Editing a nanobody against riboflavin kinase

The starting design is a 126-residue nanobody whose three binding loops sit against strands, a loop and the C-terminal end of a riboflavin kinase from the Patescibacteria group.

Target sequence: MQKCYRGVVIRGESTGTKLGFPTANIALEDVNISGTYAGTVVVDDILYEAGIYANQRRNILETHILDFSGDLYGKTITVTLHEKIRNDEEFINKKILSKTIANDILRVREYFDKP

Starting nanobody: EVQLVESGGGLVQPGGSLRLSCAASGRTSRILVMAWYRQAPGKGRELVAGIIVDVIIRYADSVKGRFTISRDNAKNTLYLQMNSLRPEDTAVYYCAAGKNKPGRGSALDEENFDYWGQGTLVTVSS

The two are predicted to dock like this:
Amino acid sequence: MQKCYRGVVIRGESTGTKLGFPTANIALEDVNISGTYAGTVVVDDILYEAGIYANQRRNILETHILDFSGDLYGKTITVTLHEKIRNDEEFINKKILSKTIANDILRVREYFDKP
Amino acid sequence: EVQLVESGGGLVQPGGSLRLSCAASGRTSRILVMAWYRQAPGKGRELVAGIIVDVIIRYADSVKGRFTISRDNAKNTLYLQMNSLRPEDTAVYYCAAGKNKPGRGSALDEENFDYWGQGTLVTVSS
């Protein structure tokens, strides 16, 4: 059963945003999920594909919406987790983190492009 | 390839009920959006009800409170329960399904659906 989360996008920048992967973040109260997922975001009935990170240290769900360049602060979004693509990892530098995020995005695109 | 086959249409008196079914077959695993559309004689096709990612449900104002959309994912079937039918509900009803098409405009806009059924006729007449 797919997990679904609804919330208002909160103000704040993420490390991913500084690395060129901006996120729309909502509060995460479900303590039972972790890692990075391929999923979808719905805002104003517009459906987007997204990479989604369950950040339990900050209690937020970080969503990077593919092919999107707007600001969703204050909007209510619905985030659906479709498939877990990676477990939590510790990163020693930004270069490794940036490469990992870029790979996650490729895997998200591959998930949705499958027949 | 996804195929959609509607059933359940027919002739019914005003105030009556019908339940439409739409059986989906083929490669259905990435269908993210499903909807019922209808087309009355001499009119354009209009949205009746839709489901986005099995979570968000929308209805046309003209059918709210009377129609209920639902989906049974185990059977790959979309339903439309139509209660308190009126003569103005007379139309051909189409099932539509969409995969991960570009996210410009509402997910329920007609151009965002990749697959359409043949339609099933509903006639509401005394």
């Amino acid at each position: 059963m797919q997990k679904c989360y609804r919330g208002v996008v909160i103000r704040g920048e993420s490390t991913g945003t500084k690395l060129g992967f901006p996120t729309a973040n909502i509060a995460l109260e479900d303590v039972n999920i972790s890692g990075t997922y391929a999923g979808t975001v719905v805002v104003d009935d517009i459906l987007y594909e997204a990479g989604i990170y369950a950040n339990q240290r900050r209690n937020i769900l970080e969503t990077h919406i593919l092919d999107f360049s707007g600001d969703l602060y204050g909007k209510t979004i619905t985030v659906t987790l479709h498939e877990k693509i990676r477990n939590d990892e510790e990163f020693i530098n930004k270069k490794i983190l940036s490469k990992t995020i870029a790979n996650d995005i490729l895997r998200v695109r591959e998930y949705f492009d499958k027949p | 390839e996804v195929q959609l086959v509607e059933s359940g249409g027919g002739l019914v008196q005003p105030g009556g009920s019908l339940r439409l079914s739409c059986a989906a077959s083929g490669r259905t695993s990435r269908i993210l959006v499903m909807a019922w559309y209808r087309q009355a004689p001499g009119k354009g096709r209009e949205l009746v009800a839709g489901i986005i990612v099995d979570v968000i449900i929308r209805y046309a104002d003209s059918v709210k409170g009377r129609f209920t959309i639902s989906r049974d994912n185990a059977k790959n079937t979309l339903y439309l329960q139509m209660n308190s039918l009126r003569p103005e509900d007379t139309a051909v009803y189409y099932c539509a399904a969409g995969k991960n098409k570009p996210g410009r405009g509402s997910a329920l806009d007609e151009e965002n659906f990749d697959y359409w059924g043949q339609g099933t006729l509903v006639t509401v007449s005394s």

Residues are numbered sequentially along each chain, not by an antibody scheme. The binder's CDR1 reaches target Y111, P115 and L47. CDR2 covers target strand residues C4, V42, L47 and T78 and meets D45 in the adjoining loop, while CDR3 hydrogen-bonds to target D45 and E49. All structures and outcomes here come from computing and comparing models, not from measurement.

Q: The first mutant combines S29N and R58K. Binder S29 in CDR1 has no steady contact, while R58 in CDR2 lies against target D45 and forms a salt bridge with it. What's the likely effect?

A: Likely a loss in predicted binding. N29 stays out of contact, and K58 keeps the salt bridge but not the packing. Arginine's broad tip may suit target D45 better, though the edits are not tested apart.

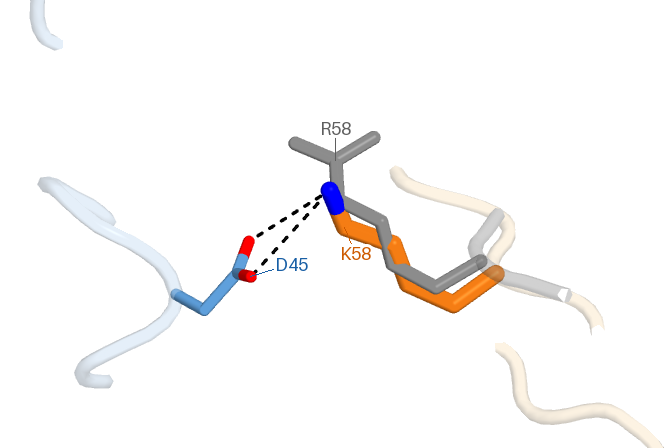
R58K beside target D45, with the old side chain gray, the new one orange and target residues blue. These views use one predicted model apiece and draw its polar contacts as dashes; a bond that most other predictions lack is treated as absent in the text.

Q: Binder R30 in CDR1 rests on target Y111 and hydrogen-bonds to its backbone, and V53 in CDR2 touches target L47. Does the R30K, V53M mutant retain, exceed or fall short of the starting design's predicted binding?

A: It falls far short. K30 keeps the same contacts and M53 also reaches target T80, but binder I56 leaves target T78. The longer methionine may crowd these strands, although R30K could contribute too.

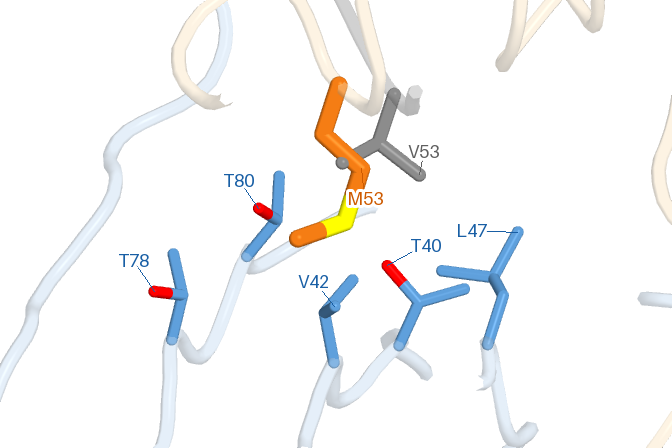
V53M among target T40, V42, L47, T78 and T80.

Q: Binder S106 in CDR3 only grazes target D45 and I46. Should S106K be avoided?

A: No, it boosts predicted binding. K106 settles against target D45, and a long, positive side chain plausibly suits this acidic loop. S106K is carried forward in the best design so far.

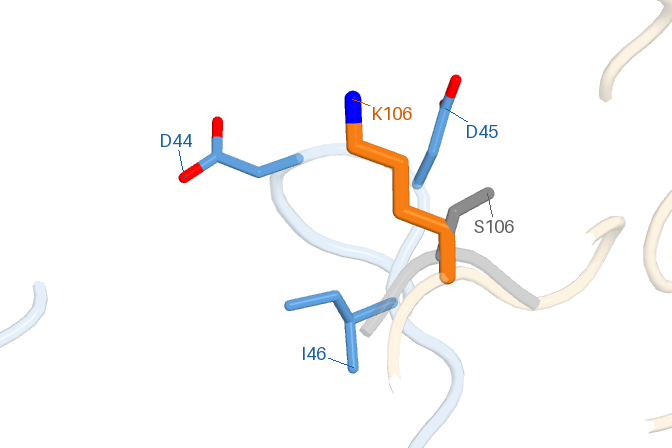
S106K beside target D44, D45 and I46.

Q: In CDR3, binder K99 brushes target L47, and K106 rests on target D45. I only have budget for predicted improvements. Does K99R with K106N qualify?

A: It doesn't; modelled binding goes down. R99 reaches target P115 and hydrogen-bonds to the K114 backbone, but N106 makes little contact with the acidic loop. Losing the lysine there may be the cost.

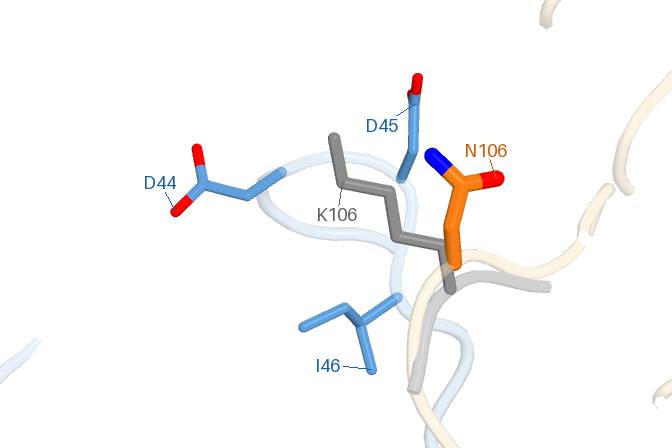
K106N beside target D44, D45 and I46.

Q: Binder I52 in CDR2 now lightly touches target V42 and D45, while K106 lies against D45. What's the likely effect of I52R with K106R?

A: Likely a large loss in predicted binding. The nanobody cannot be placed reliably, so no contacts explain the result. Arginine may be too long or polar for position 52, but either edit could be responsible.

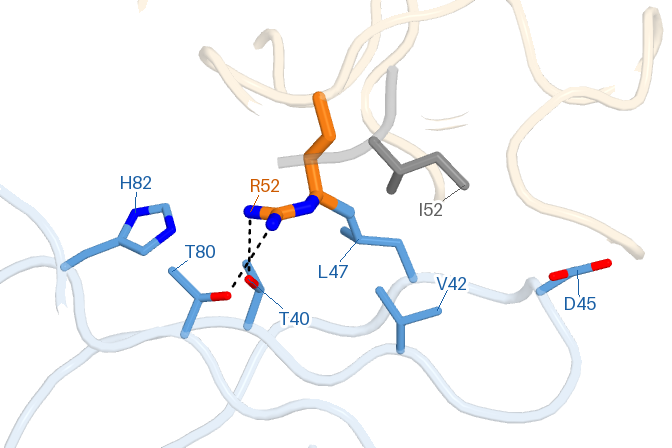
I52R with target T40, V42, D45, L47, T80 and H82.

Q: Binder K99 has only a glancing contact with target L47. Does K99R alone retain, exceed or fall short of the predicted binding of the best design so far?

A: It retains it, and the edit is not adopted. R99 meets target P115 without evident benefit. This points to K106N as the source of the earlier loss when the two are paired.

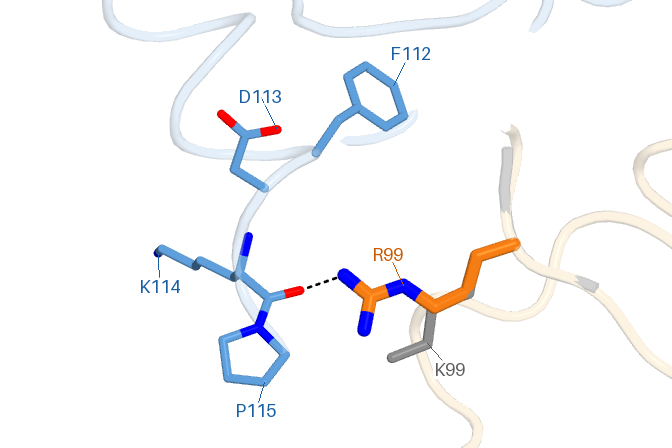
K99R near target F112, D113, K114 and P115.

Q: Binder N100 in CDR3 touches and hydrogen-bonds to target E49, and K106 contacts target D45. Should N100V with K106S be avoided?

A: Yes, predicted binding drops. V100, whose side chain cannot hydrogen-bond, lies on target L47 instead, and S106 scarcely reaches the acidic loop. Undoing the helpful S106K could explain the drop, so valine's own effect is unclear.

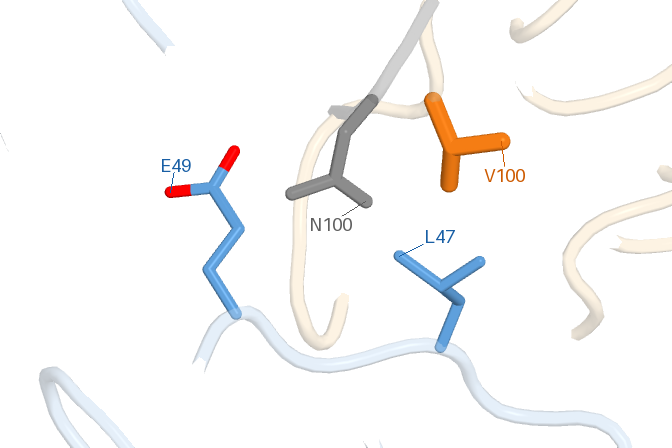
N100V beside target L47 and E49.

Q: Binder V53 sits on target L47, and K106 on target D45. If I can pay only for expected gains, does V53L with K106H qualify?

A: It doesn't; predicted binding goes down sharply. L53 adds contact with target V42, while H106 only skims target D44, D45 and I46. Histidine is mostly uncharged and probably replaces lysine poorly. Like methionine, leucine may also be too large at 53, though neither is tested alone.

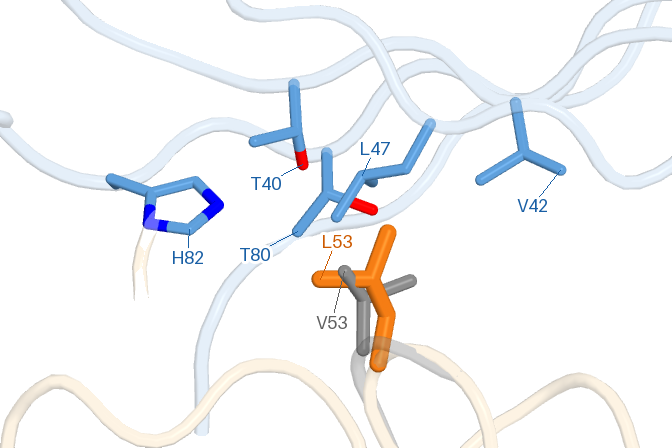
V53L among target T40, V42, L47, T80 and H82.

Q: Binder N100 hydrogen-bonds to target E49, and K106 leans on target D45. What's the likely effect of N100S with K106E?

A: Likely a loss in computed binding. S100 preserves the hydrogen bond and packing with target E49, but E106 puts a negative charge near target D45. Repulsion there is the more plausible cause.

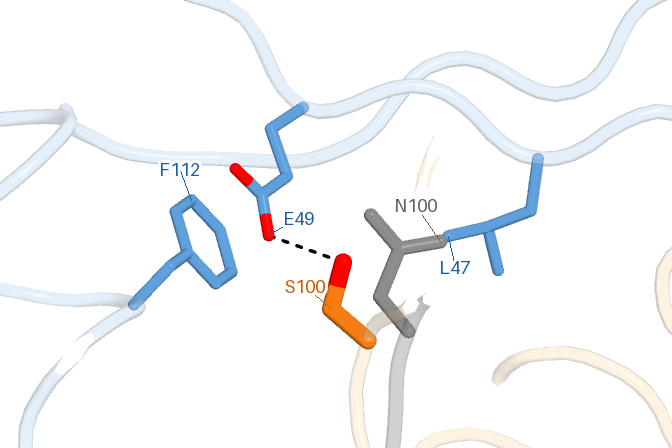
N100S near target L47, E49 and F112.

Q: Binder I52 makes only faint contact with target V42 and D45. Does I52G retain, exceed or fall short of the predicted binding of the best design so far?

A: It falls far short, and the model finds no dependable arrangement of the complex. Those faint contacts hardly explain this. Isoleucine may support the shape of CDR2, which would also fit the loss in the mutant containing I52R.

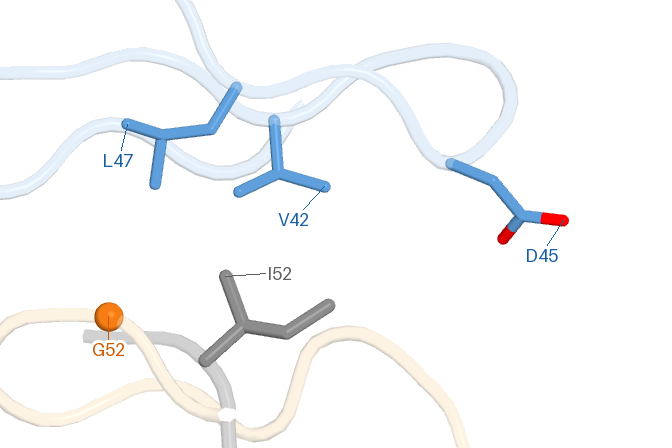
I52G near target V42, D45 and L47.

Q: Binder S29 has no lasting target partner, whereas N100 hydrogen-bonds to target E49. Should S29K with N100P be avoided?

A: No, the pair boosts predicted binding, and both edits join S106K in the best design so far. K29 finds no steady partner, and P100 just brushes target L47. However, neighboring binder K99 gains a salt bridge with target E49 and a hydrogen bond to the target F112 backbone. Proline's restricted backbone may aim K99 at these partners, though K29 could also help.

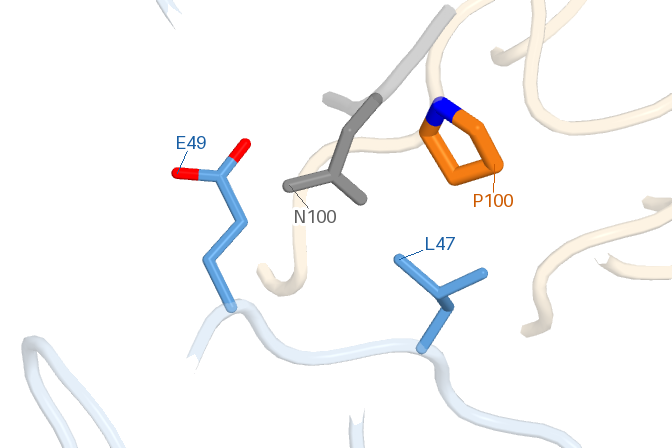
N100P beside target L47 and E49.

Q: Binder P100 grazes target L47, and K106 rests on target D45. On a budget reserved for predicted gains, does P100L with K106S qualify?

A: It doesn't; modelled binding goes down steeply. L100 lies against target L47, E49 and F112, but binder K99 loses its E49 salt bridge and F112 hydrogen bond. S106 hardly meets target D45. The added packing apparently cannot repay these combined losses.

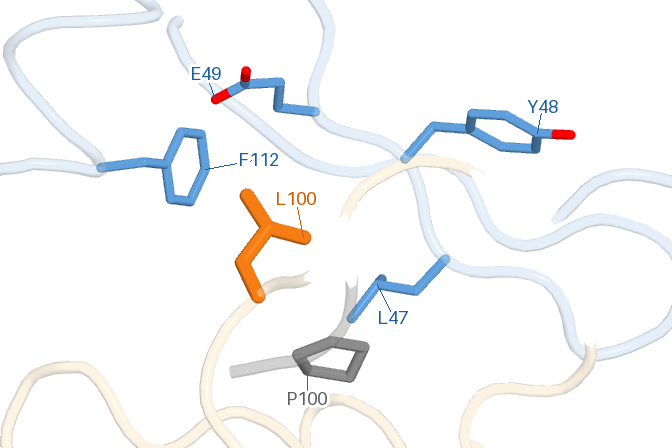
P100L among target L47, Y48, E49 and F112.

Q: Binder R58 forms a salt bridge with target D45. Binder K99 bridges to target E49 and D113, rests on F112 and hydrogen-bonds to its backbone. What's the likely effect of R58N with K99D?

A: Likely a loss in predicted binding. N58 has no stable contact, D99 sits near the like charge of target E49, and binder R30 loses its hydrogen bond to target Y111. Both edits remove positive charge facing acidic residues, so both may contribute.

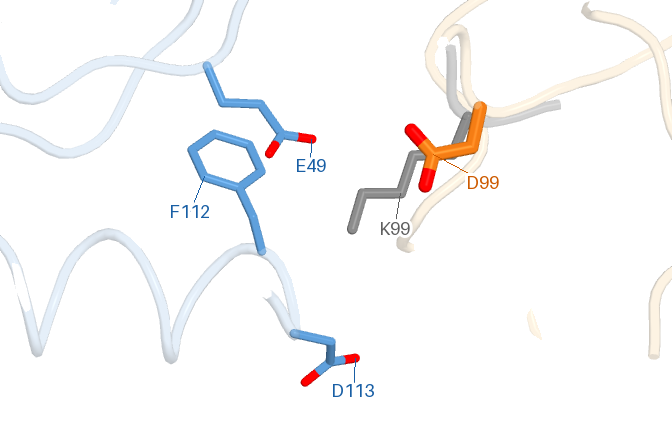
K99D near target E49, F112 and D113.

Q: Binder P100 is only just in contact with target L47. Does P100A retain, exceed or fall short of the predicted binding of the best design so far?

A: It falls short. A100 contacts target L47 and E49, yet binder K99 again loses its E49 salt bridge and its hydrogen bond to target F112. This single edit supports the idea that proline helps by positioning its neighbor.

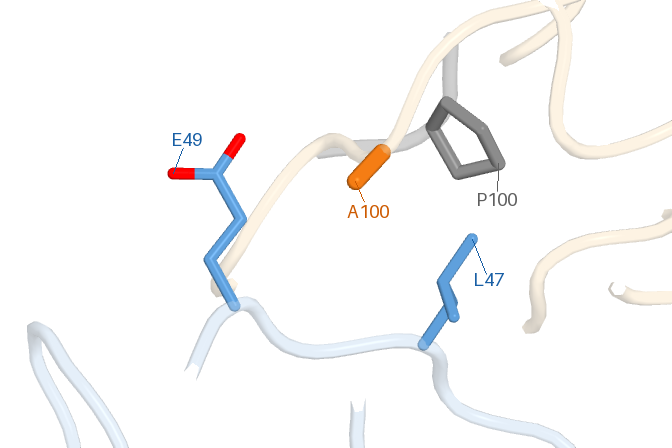
P100A beside target L47 and E49.

Q: Binder K29 has no consistent target contact, and P100 skims target L47. Should K29S with P100L be avoided?

A: Yes, predicted binding drops a long way. S29 remains without a partner, L100 rests on target L47, and binder K99 loses the same bonds. With K106 still present, losing proline looks like the main cause, although K29S is not tested separately.

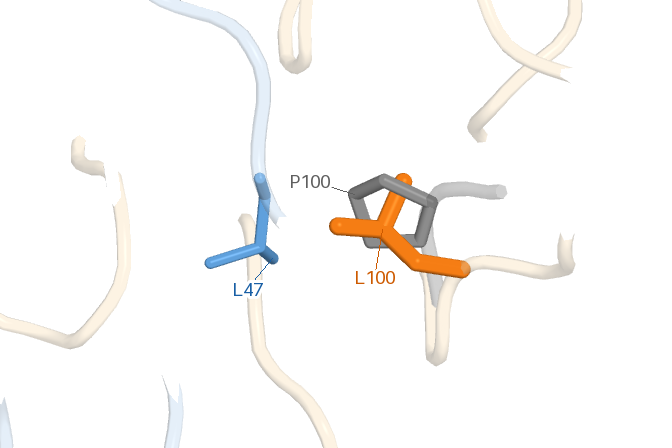
P100L beside target L47.

Q: Binder R27 in CDR1 lies on target P115, and K99 engages target E49, F112 and D113. I can fund only predicted improvements. Does R27F with K99R qualify?

A: It qualifies; computed binding goes up, and both edits are kept. F27 only brushes target P115, and R99 keeps lysine's interactions. The backbone of binder R30 gains hydrogen bonds to the backbones of target F112 and K114. K99R is neutral in the earlier design, so arginine may benefit from having proline beside it, or F27 may let CDR1 settle closer. Neither edit can take sole credit.

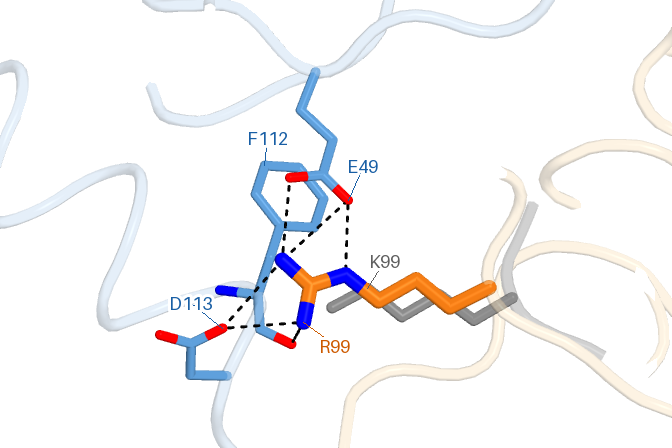
K99R near target E49, F112 and D113.

This mutant is the best design overall, carrying R27F, S29K, K99R, N100P and S106K. Its predicted binding is far better than the starting design's, and its interface is modelled with confidence.

Final nanobody: EVQLVESGGGLVQPGGSLRLSCAASGFTKRILVMAWYRQAPGKGRELVAGIIVDVIIRYADSVKGRFTISRDNAKNTLYLQMNSLRPEDTAVYYCAAGRPKPGRGKALDEENFDYWGQGTLVTVSS

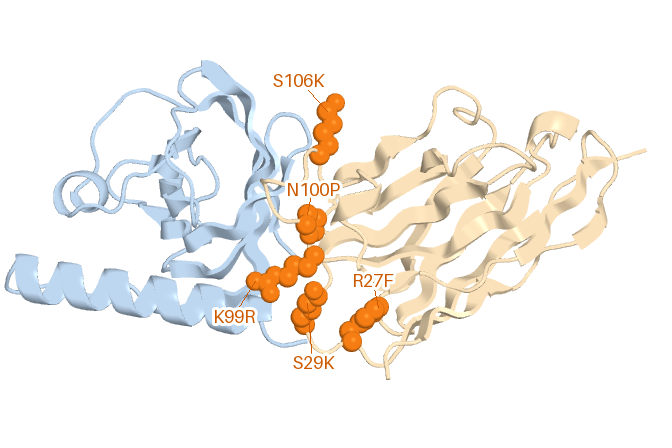
The final complex, with the target pale blue, the binder pale orange and side chains that differ from the start as orange spheres.

The predictions favor a binder that meets this target's acidic residues with positive side chains: R58 and K106 at target D45, and arginine or lysine at 99 for target E49 and D113. They favor proline at 100, apparently to orient residue 99. Hydrophobic binder residues L32, V53, V55 and I56 cover the target's strands, while binder R30 hydrogen-bonds to the target's C-terminal backbone and A107 to the backbone of target D45.

The predictions argue for keeping binder I52 despite its light contact, and against trading P100 for more packing. On the weaker evidence of paired edits, they also disfavor acidic residues at binder positions 99 and 106, uncharged ones at 106, and side chains larger than valine at 53.